The target was the LpdD-like chaperone-like domain-containing protein from Eubacteriales.

Target sequence: MINHTELTAGKGRFKVTLFLQETGGHGLCCFLTGGERPHVGGTVLASLSERVNDGGMTCNLWNIPLPGHKDSYLAEKLAKTLCLATNQPVAITAGLHVDNASEEDIQLLVSNGCDTVAQYLQLIGKEG

Starting nanobody, numbered sequentially along the chain: QVQLQESGGGLVQAGGSLRLSCATSTHLSNLKGMAWFRQAPGKEREFVAVLLLKIRDTDYANSVKNRFTISRDNAKNTVYLQMNSLKPEDTAVYYCAASKKYSLFYTPERFDNWGQGTQVTVSS

Predicted starting complex, target first:
């Protein structure tokens, strides 16, 4: 069965939503959006790879940010998390924005974004 | 308030290993981040390692990458720092810190609760 999943965290102008499309084991396609203006801030593709220095598992990452956006850094972290947890390639486009955001506002959006992925991992029995 | 208690510090020769423990008064599922910081005399408290608990992610300061490993034992509500290939520059008081929120920036103000610290001394 191929599922579409929507998960939310936070409230009001700090609400973040993860839209996640499964492909039956051949990848996850995700849109992480939140705050006051939906947008494309960056896109990351993650695939499994071996670390050069010790042969442990990590992900190759292709990060395509729009300039100055923390969205792609968060997307990078979460794509790697999902890739390693599910053994699938993962694409995440992220767009998180709150006008005149303080450092604390940005951290709240980040925390809410992480929470949506944590919810997905719990849903599929892969939480840490 | 969450209580944190570090242990495992001590004196070790350069090239040696130590494992630090941080026991928490709450189940780790109630927390989102656990981190280690260190402070050498006359210096600012600096980030060492972080574990983002529910999203199964870790990060390390460049100076300790590939030598230190952060891990956890959920049954004991404890986070560990395994320190290998220790250098005199690693000499510091090591602090455990906890947060109920995720962060991408691992500065001391991002953490809500702190332990008392444990001394690590690496002799040449």
């Amino acid at each position: 069965m191929i599922n579409h999943t929507e998960l939310t965290a936070g409230k009001g102008r700090f609400k973040v939503t993860l839209f996640l499309q499964e492909t039956g084991g051949h990848g996850l396609c995700c849109f992480l959006t939140g705050g006051e203006r939906p947008h494309v801030g960056g896109t990351v593709l993650a695939s499994l790879s071996e670390r050069v220095n010790d042969g442990g598992m990590t992900c190759n990452l292709w990060n395509i940010p729009l300039p100055g956006h923390k969205d792609s850094y968060l997307a990078e972290k979460l794509a790697k998390t999902l890739c390693l947890a599910t053994n699938q390639p993962v694409a995440i486009t992220a767009g998180l924005h709150v006008d005149n955001a303080s450092e604390e506002d940005i951290q709240l959006l980040v925390s809410n974004g992480c929470d949506t992925v944590a919810q997905y991992l719990q849903l599929i029995g892969k939480e840490g | 308030q969450v209580q944190l208690q570090e242990s495992g510090g001590g004196l070790v020769q350069a090239g040696g290993s130590l494992r630090l423990s941080c026991a928490t008064s709450t189940h780790l599922s109630n927390l989102k981040g656990m981190a280690w910081f260190r402070q050498a005399p006359g210096k600012e408290r600096e980030f060492v390692a972080v574990l983002l608990l529910k999203i199964r992610d870790t990060d390390y300061a460049n100076s300790v990458k590939n030598r230190f490993t952060i891990s956890r034992d959920n049954a004991k509500n404890t986070v560990y720092l395994q320190m290998n290939s220790l250098k005199p520059e690693d000499t510091a008081v090591y602090y455990c810190a906890a947060s109920k929120k995720y962060s991408l920036f691992y500065t001391p103000e991002r953490f809500d609760n702190w332990g008392q610290g444990t001394q690590v001394t690496v002799s040449s």

Every structure and every verdict on binding below came from computation, not from experiment.

The first candidate changed Tyr102 to His and Leu104 to Phe in the nanobody's CDR3, and was predicted to diminish binding greatly relative to the starting design, which remained the baseline. Tyr102 had lain against the target's helical residues Ser111, Cys114 and Asp115, with a backbone hydrogen bond to Ser111. Leu104 had nestled among the target's Tyr73, Leu74, Lys77 and Val110. The candidate could not be placed reliably on the target, and either substitution could have been responsible.

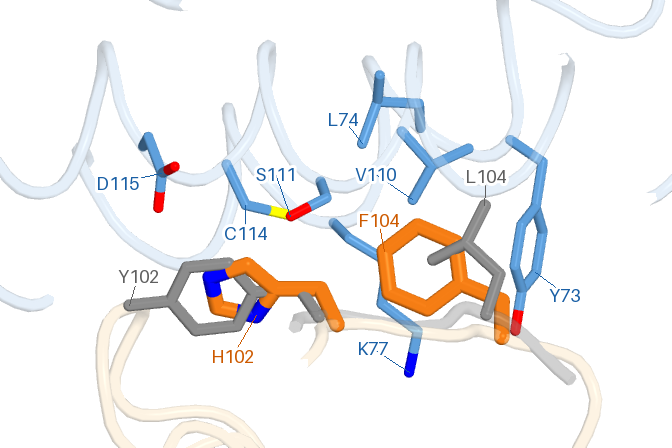
Tyr102 to His and Leu104 to Phe near target Tyr73, Leu74, Val110 and Cys114, with old side chains gray, new ones orange and target residues blue. Only one of the repeated predictions is pictured each time, with dashes for its possible hydrogen bonds; the text counts only contacts that most of the models share.

Arg110 to Tyr, also in CDR3, left predicted binding essentially unchanged and was not adopted. The arginine had formed salt bridges with the target's Glu103 and Glu104 and rested against its Gln107. Tyrosine kept only the contact with Gln107, suggesting that this charge pairing was dispensable.

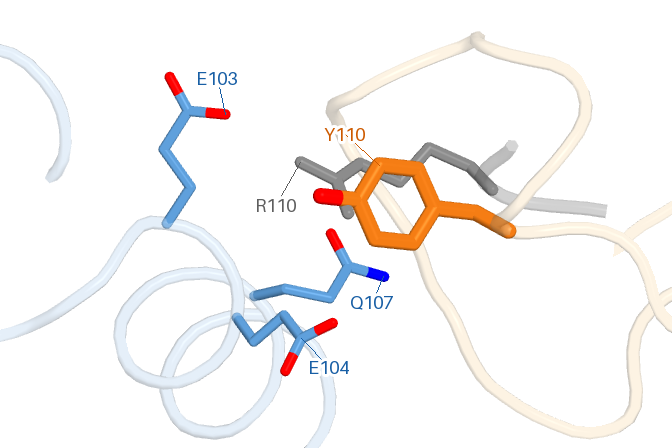
Arg110 to Tyr beside target Glu103, Glu104 and Gln107.

A CDR2 candidate combining Arg56 to Lys with Asp59 to Phe was strongly disfavored by the calculation. Arg56 had touched the target's Gly128 and hydrogen-bonded to the backbone of its Lys126, while Asp59 had paired with target Lys77. Lysine offers fewer hydrogen-bond donors than arginine, and phenylalanine cannot form a salt bridge. Either difference might explain why no dependable complex emerged.

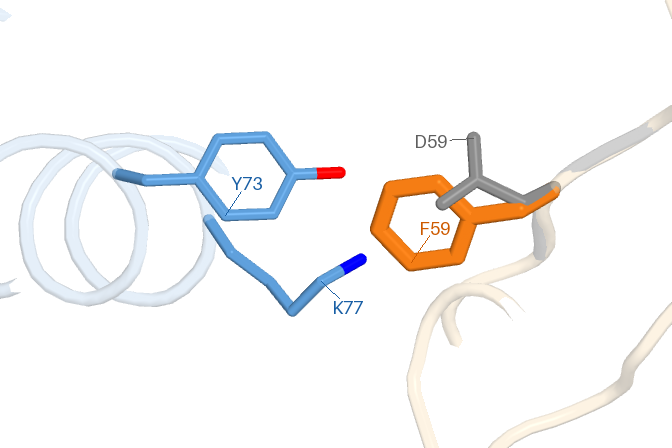
Asp59 to Phe near target Tyr73 and Lys77, overlaid on the baseline pose.

With Tyr102 to Glu as its only substitution, the next candidate was expected to be a much weaker binder. The aromatic ring that had covered the target's Ser111, Cys114 and Asp115 was gone, and the model found no convincing arrangement. Glutamate probably offered too little packing surface while bringing a negative charge close to that of Asp115.

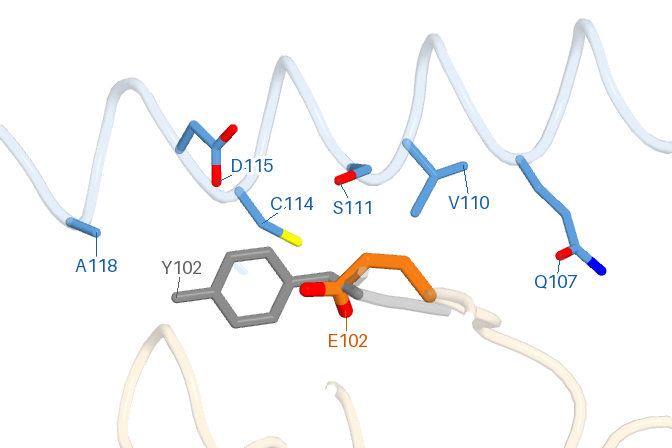
Tyr102 to Glu facing target Ser111, Cys114 and Asp115.

Phe105 to Tyr in CDR3 was predicted to diminish binding. Both rings leaned on the target's Gln107, and the added hydroxyl found no hydrogen-bond partner on the target. The contacts did not account for the decline.

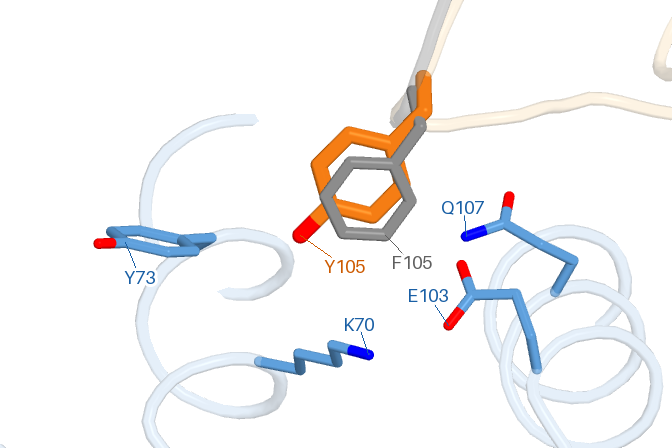
Phe105 to Tyr near target Tyr73, Glu103 and Gln107.

The calculation heavily disfavored Leu52 to Phe together with Arg56 to Ser, both in CDR2. Leu52 had rested against the target's Lys77, whose long hydrocarbon stem can support nonpolar contact. Serine was probably too short to reach target Lys126 as arginine had, but the candidate's position was too uncertain to show which substitution mattered.

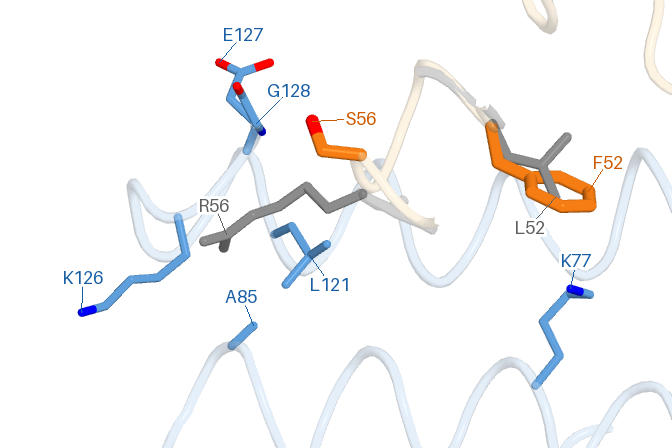
Leu52 to Phe and Arg56 to Ser near target Lys77, Lys126 and Gly128, overlaid on the baseline pose.

Asp57 to Lys in CDR2, paired with Ser103 to Thr in CDR3, gave what was expected to be a far weaker binder. Asp57 had formed a salt bridge with the target's Lys77, and Ser103 a hydrogen bond with its Gln107. No reliable complex was obtained. Setting one lysine against another was a plausible cause, although threonine's extra methyl group could also have interfered.

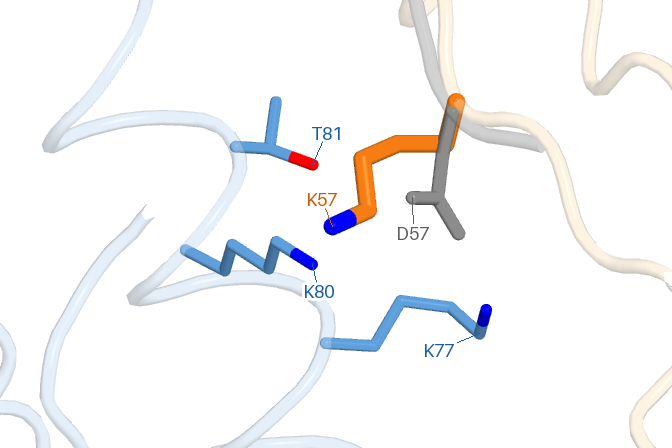
Asp57 to Lys near target Lys77, Lys80 and Thr81, overlaid on the baseline pose.

Asp59 to Asn with Leu104 to Gln was predicted to diminish binding sharply. The first substitution removed a charge that had paired with the target's Lys77. The second brought a polar amide to the largely nonpolar patch around target Tyr73, Leu74 and Val110, where shedding water would probably be costly. The candidate did not dock convincingly, and the two effects could not be separated.

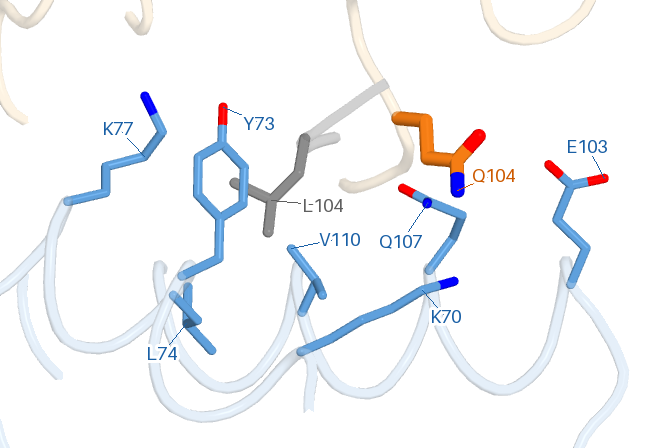
Leu104 to Gln among target Tyr73, Leu74, Lys77 and Val110, overlaid on the baseline pose.

Leu52 to Phe was then tried alone and was strongly disfavored by the calculation. Leucine's contact with target Lys77 gave way to an uncertain placement of the whole nanobody. This substitution was therefore enough to account for the earlier result with Ser56, though the contacts did not reveal why.

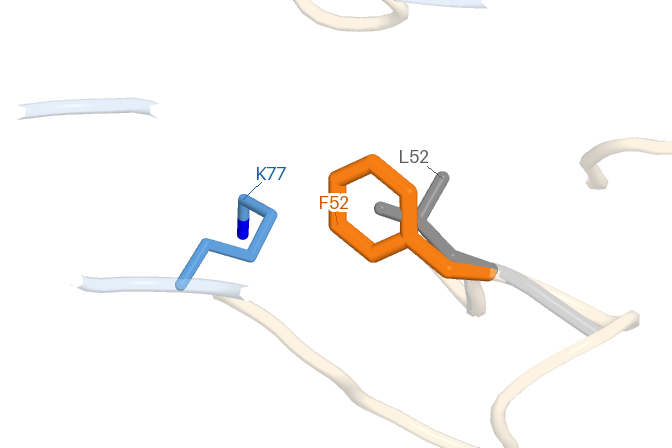
Leu52 to Phe beside target Lys77, overlaid on the baseline pose.

A candidate carrying Tyr102 to His and Leu104 to Ile was expected to be a weaker binder. Isoleucine touched the same target residues as leucine. Histidine stayed against the target's Ser111, Cys114 and Asp115 and gained a hydrogen bond to Asp115, while the backbone hydrogen bond moved from Ser111 to Gln107. Elsewhere, the nanobody's Ile55 lost contact with target Ala118, and its Arg56 shifted from Gly128 to Lys126. Since His102 was compatible with a defined complex here, Phe104 may have been the greater burden in the first candidate.

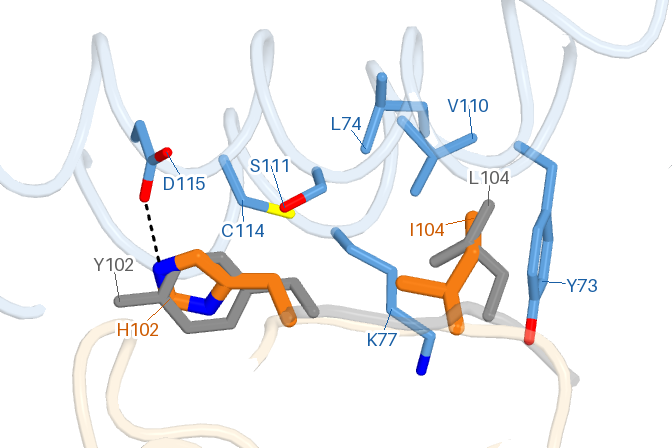
Tyr102 to His and Leu104 to Ile against target Tyr73, Leu74, Val110, Ser111 and Asp115.

Lys32 to Arg in CDR1 was predicted to boost binding, and it replaced the starting design as the baseline. Both side chains formed a salt bridge with the target's Asp115, but arginine's broad guanidinium group may have met the carboxylate with better geometry. The nanobody's Lys54 also gained a backbone-to-backbone hydrogen bond with target Gly128. Meanwhile, Ile55 lost its backbone hydrogen bond to target Thr81 and Asp59 its salt bridge to Lys77, so neither interaction appeared essential.

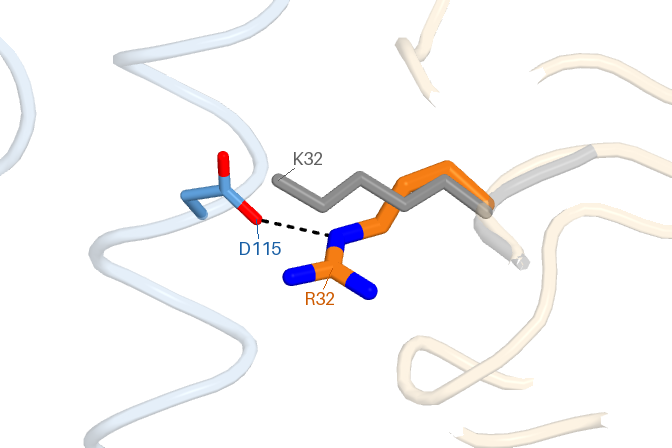
Lys32 to Arg beside target Asp115.

Lys54 to Tyr, Arg56 to Asn, Tyr102 to Arg and Leu104 to Asp were together predicted to diminish binding severely. In the baseline, Lys54 had paired with the target's Glu127 and Arg56 had touched its Gly128, while Tyr102 and Leu104 covered the helices. No credible complex remained. Burying aspartate against target Leu74 and Val110 looked especially costly, but no single substitution could be blamed.

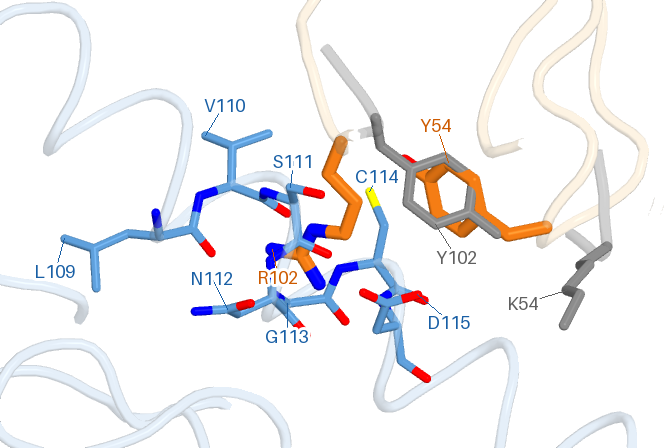
Tyr102 to Arg and Lys54 to Tyr with target Ser111, Cys114 and Asp115, overlaid on the baseline pose.

Another candidate combined Lys54 to His, Asp57 to Arg, Lys101 to Leu and Arg110 to Val, and the calculation disfavored it by a wide margin. Lys101, in CDR3, had only grazed the target's Leu108 and Ser111. The other positions had made salt bridges: Lys54 with target Glu127, Asp57 with Lys77, and Arg110 with Glu103 and Glu104. The candidate lacked a trustworthy pose, as had the earlier one with a positive charge at position 57, which hinted at repulsion from Lys77 without isolating it.

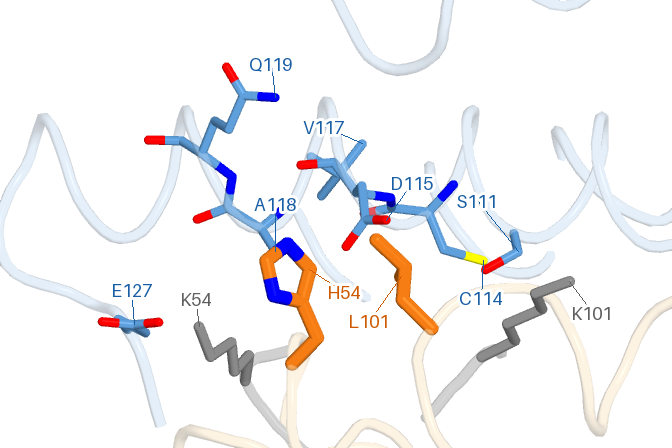
Lys54 to His and Lys101 to Leu near target Ser111, Ala118 and Glu127, overlaid on the baseline pose.

Ile55 to Leu in CDR2 and Phe105 to Arg in CDR3 produced what was expected to be a stronger binder, and both were carried forward. Leucine covered the same nonpolar target residues as isoleucine: Cys114, Val117 and Ala118. Phe105 no longer had a lasting contact in the baseline, whereas arginine reached the target's Glu103 and formed a salt bridge. The nanobody's Arg56 also gained contact with target Lys126 and Glu127, as Lys54 loosened its hold on Glu127 and Gly128. The new charge pair was an appealing explanation, but a better fit of leucine could equally have contributed.

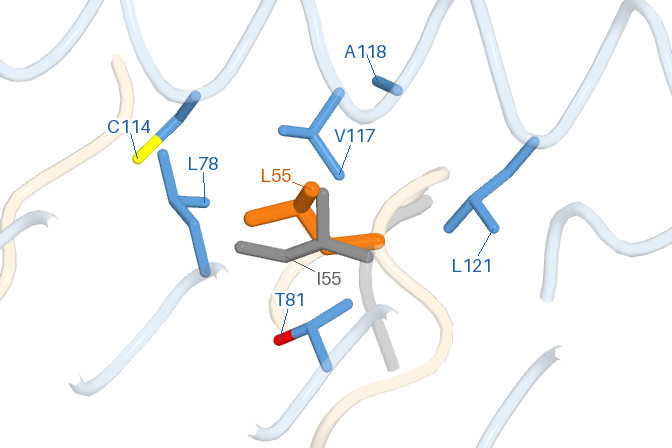
Ile55 to Leu near target Cys114, Val117 and Ala118.

Arg56 to Glu alone was predicted to diminish binding greatly. Arginine had stretched across the target's Ala85, Lys126, Glu127 and Gly128, hydrogen-bonding to the backbone of Lys126. Glutamate could not be modelled in a dependable complex, possibly because its negative charge was unwelcome near Glu127.

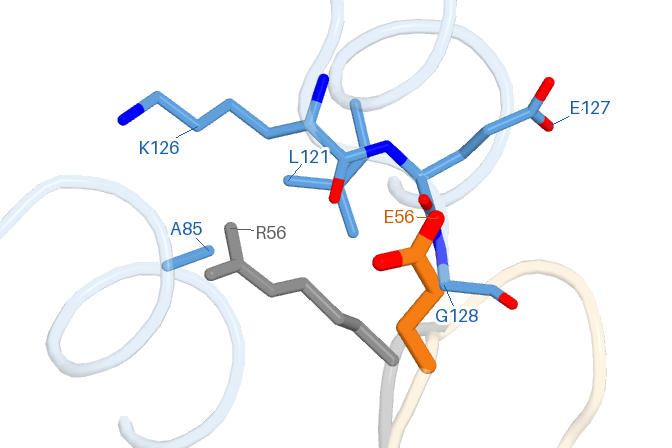
Arg56 to Glu near target Ala85, Lys126, Glu127 and Gly128, overlaid on the baseline pose.

Leu52 to Tyr with Arg56 to Pro was favored by the calculation and became the baseline. Tyrosine lay against the target's Lys77, which leucine had by then only brushed. Proline gave up arginine's contacts near the end of the target chain and settled on helical Thr81 and Leu121. The nanobody's Asp57 gained packing and a hydrogen bond with target Thr81, and Lys101 met Ser111, while framework Arg72 stopped resting on Gly128. Proline may have shaped CDR2 to suit the helices, although neither substitution was tested alone. Given the earlier results with Phe52, either tyrosine's hydroxyl or the altered surroundings presumably made a ring acceptable there.

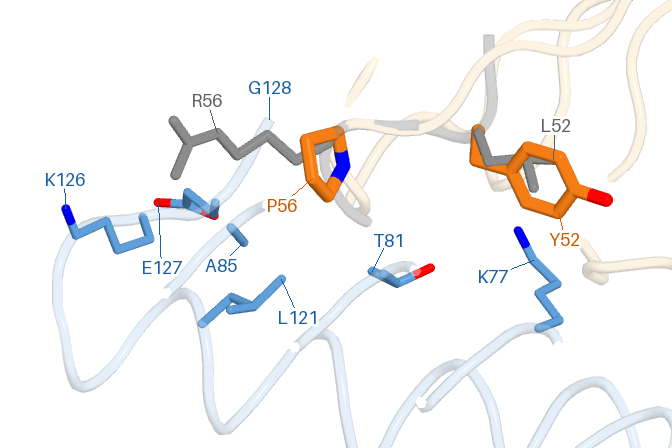
Leu52 to Tyr and Arg56 to Pro with target Lys77, Thr81 and Leu121.

Gly33 to Met, Lys54 to Gly, Thr107 to Pro and Arg110 to Tyr were jointly predicted to boost binding, and all were kept. Position 33 in CDR1 and position 107 in CDR3 had no persistent target contact before or after, and position 54 stayed at the fringe, near target Ala118 and Glu127. Tyr110 remained against the target's Gln107, though without arginine's hydrogen bond to it, and exchanged the salt bridge with Glu103 for a hydrogen bond. Because Tyr110 alone had been neutral earlier, the gain may have involved loop shape, but the contacts left it unexplained.

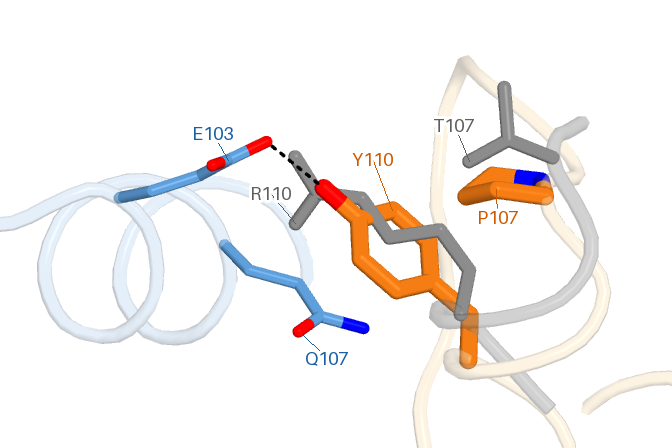
Arg110 to Tyr and Thr107 to Pro with target Glu103 and Gln107.

This candidate was the best overall, with a confidently modelled interface, and was expected to be a far stronger binder than the starting design. It carried Arg32, Met33, Tyr52, Gly54, Leu55, Pro56, Arg105, Pro107 and Tyr110.

Final sequence: QVQLQESGGGLVQAGGSLRLSCATSTHLSNLRMMAWFRQAPGKEREFVAVLYLGLPDTDYANSVKNRFTISRDNAKNTVYLQMNSLKPEDTAVYYCAASKKYSLRYPPEYFDNWGQGTQVTVSS

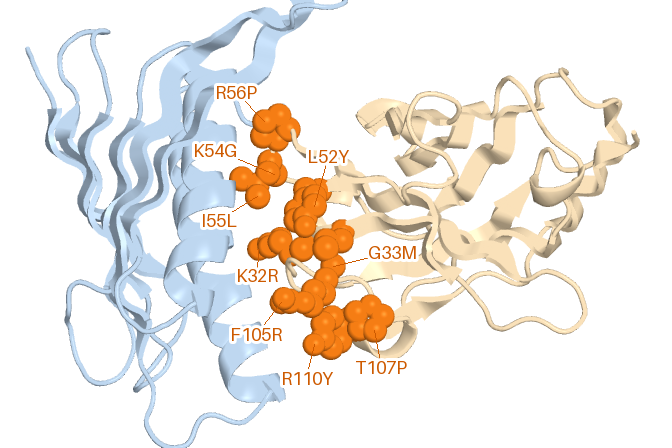
The whole final complex, with the target pale blue, the nanobody pale orange and side chains that differ from the start as orange spheres.

Taken together, the predictions favored a nonpolar center on the target's helices, bordered by matched charges. The nanobody's Leu104 covered target Tyr73, Leu74, Lys77 and Val110, its Tyr102 covered Ser111, Cys114 and Asp115, and its Leu55 covered Val117 and Ala118. Around these, the calculation preferred arginine at position 32 opposite target Asp115, aspartate at 57 opposite Lys77 and Thr81, and Tyr52 together with Pro56 against those same residues. Position 110 accepted arginine or tyrosine beside target Glu103 and Gln107. Arg105's salt bridge did not persist in the final model, so its role was less certain.

The predictions argued against glutamate at nanobody positions 56 or 102 and, in the starting design, against Phe52 or Tyr105, each tested alone. Positive charge at 57 and any replacement of Leu104 were also disfavored, though only in combination with other substitutions.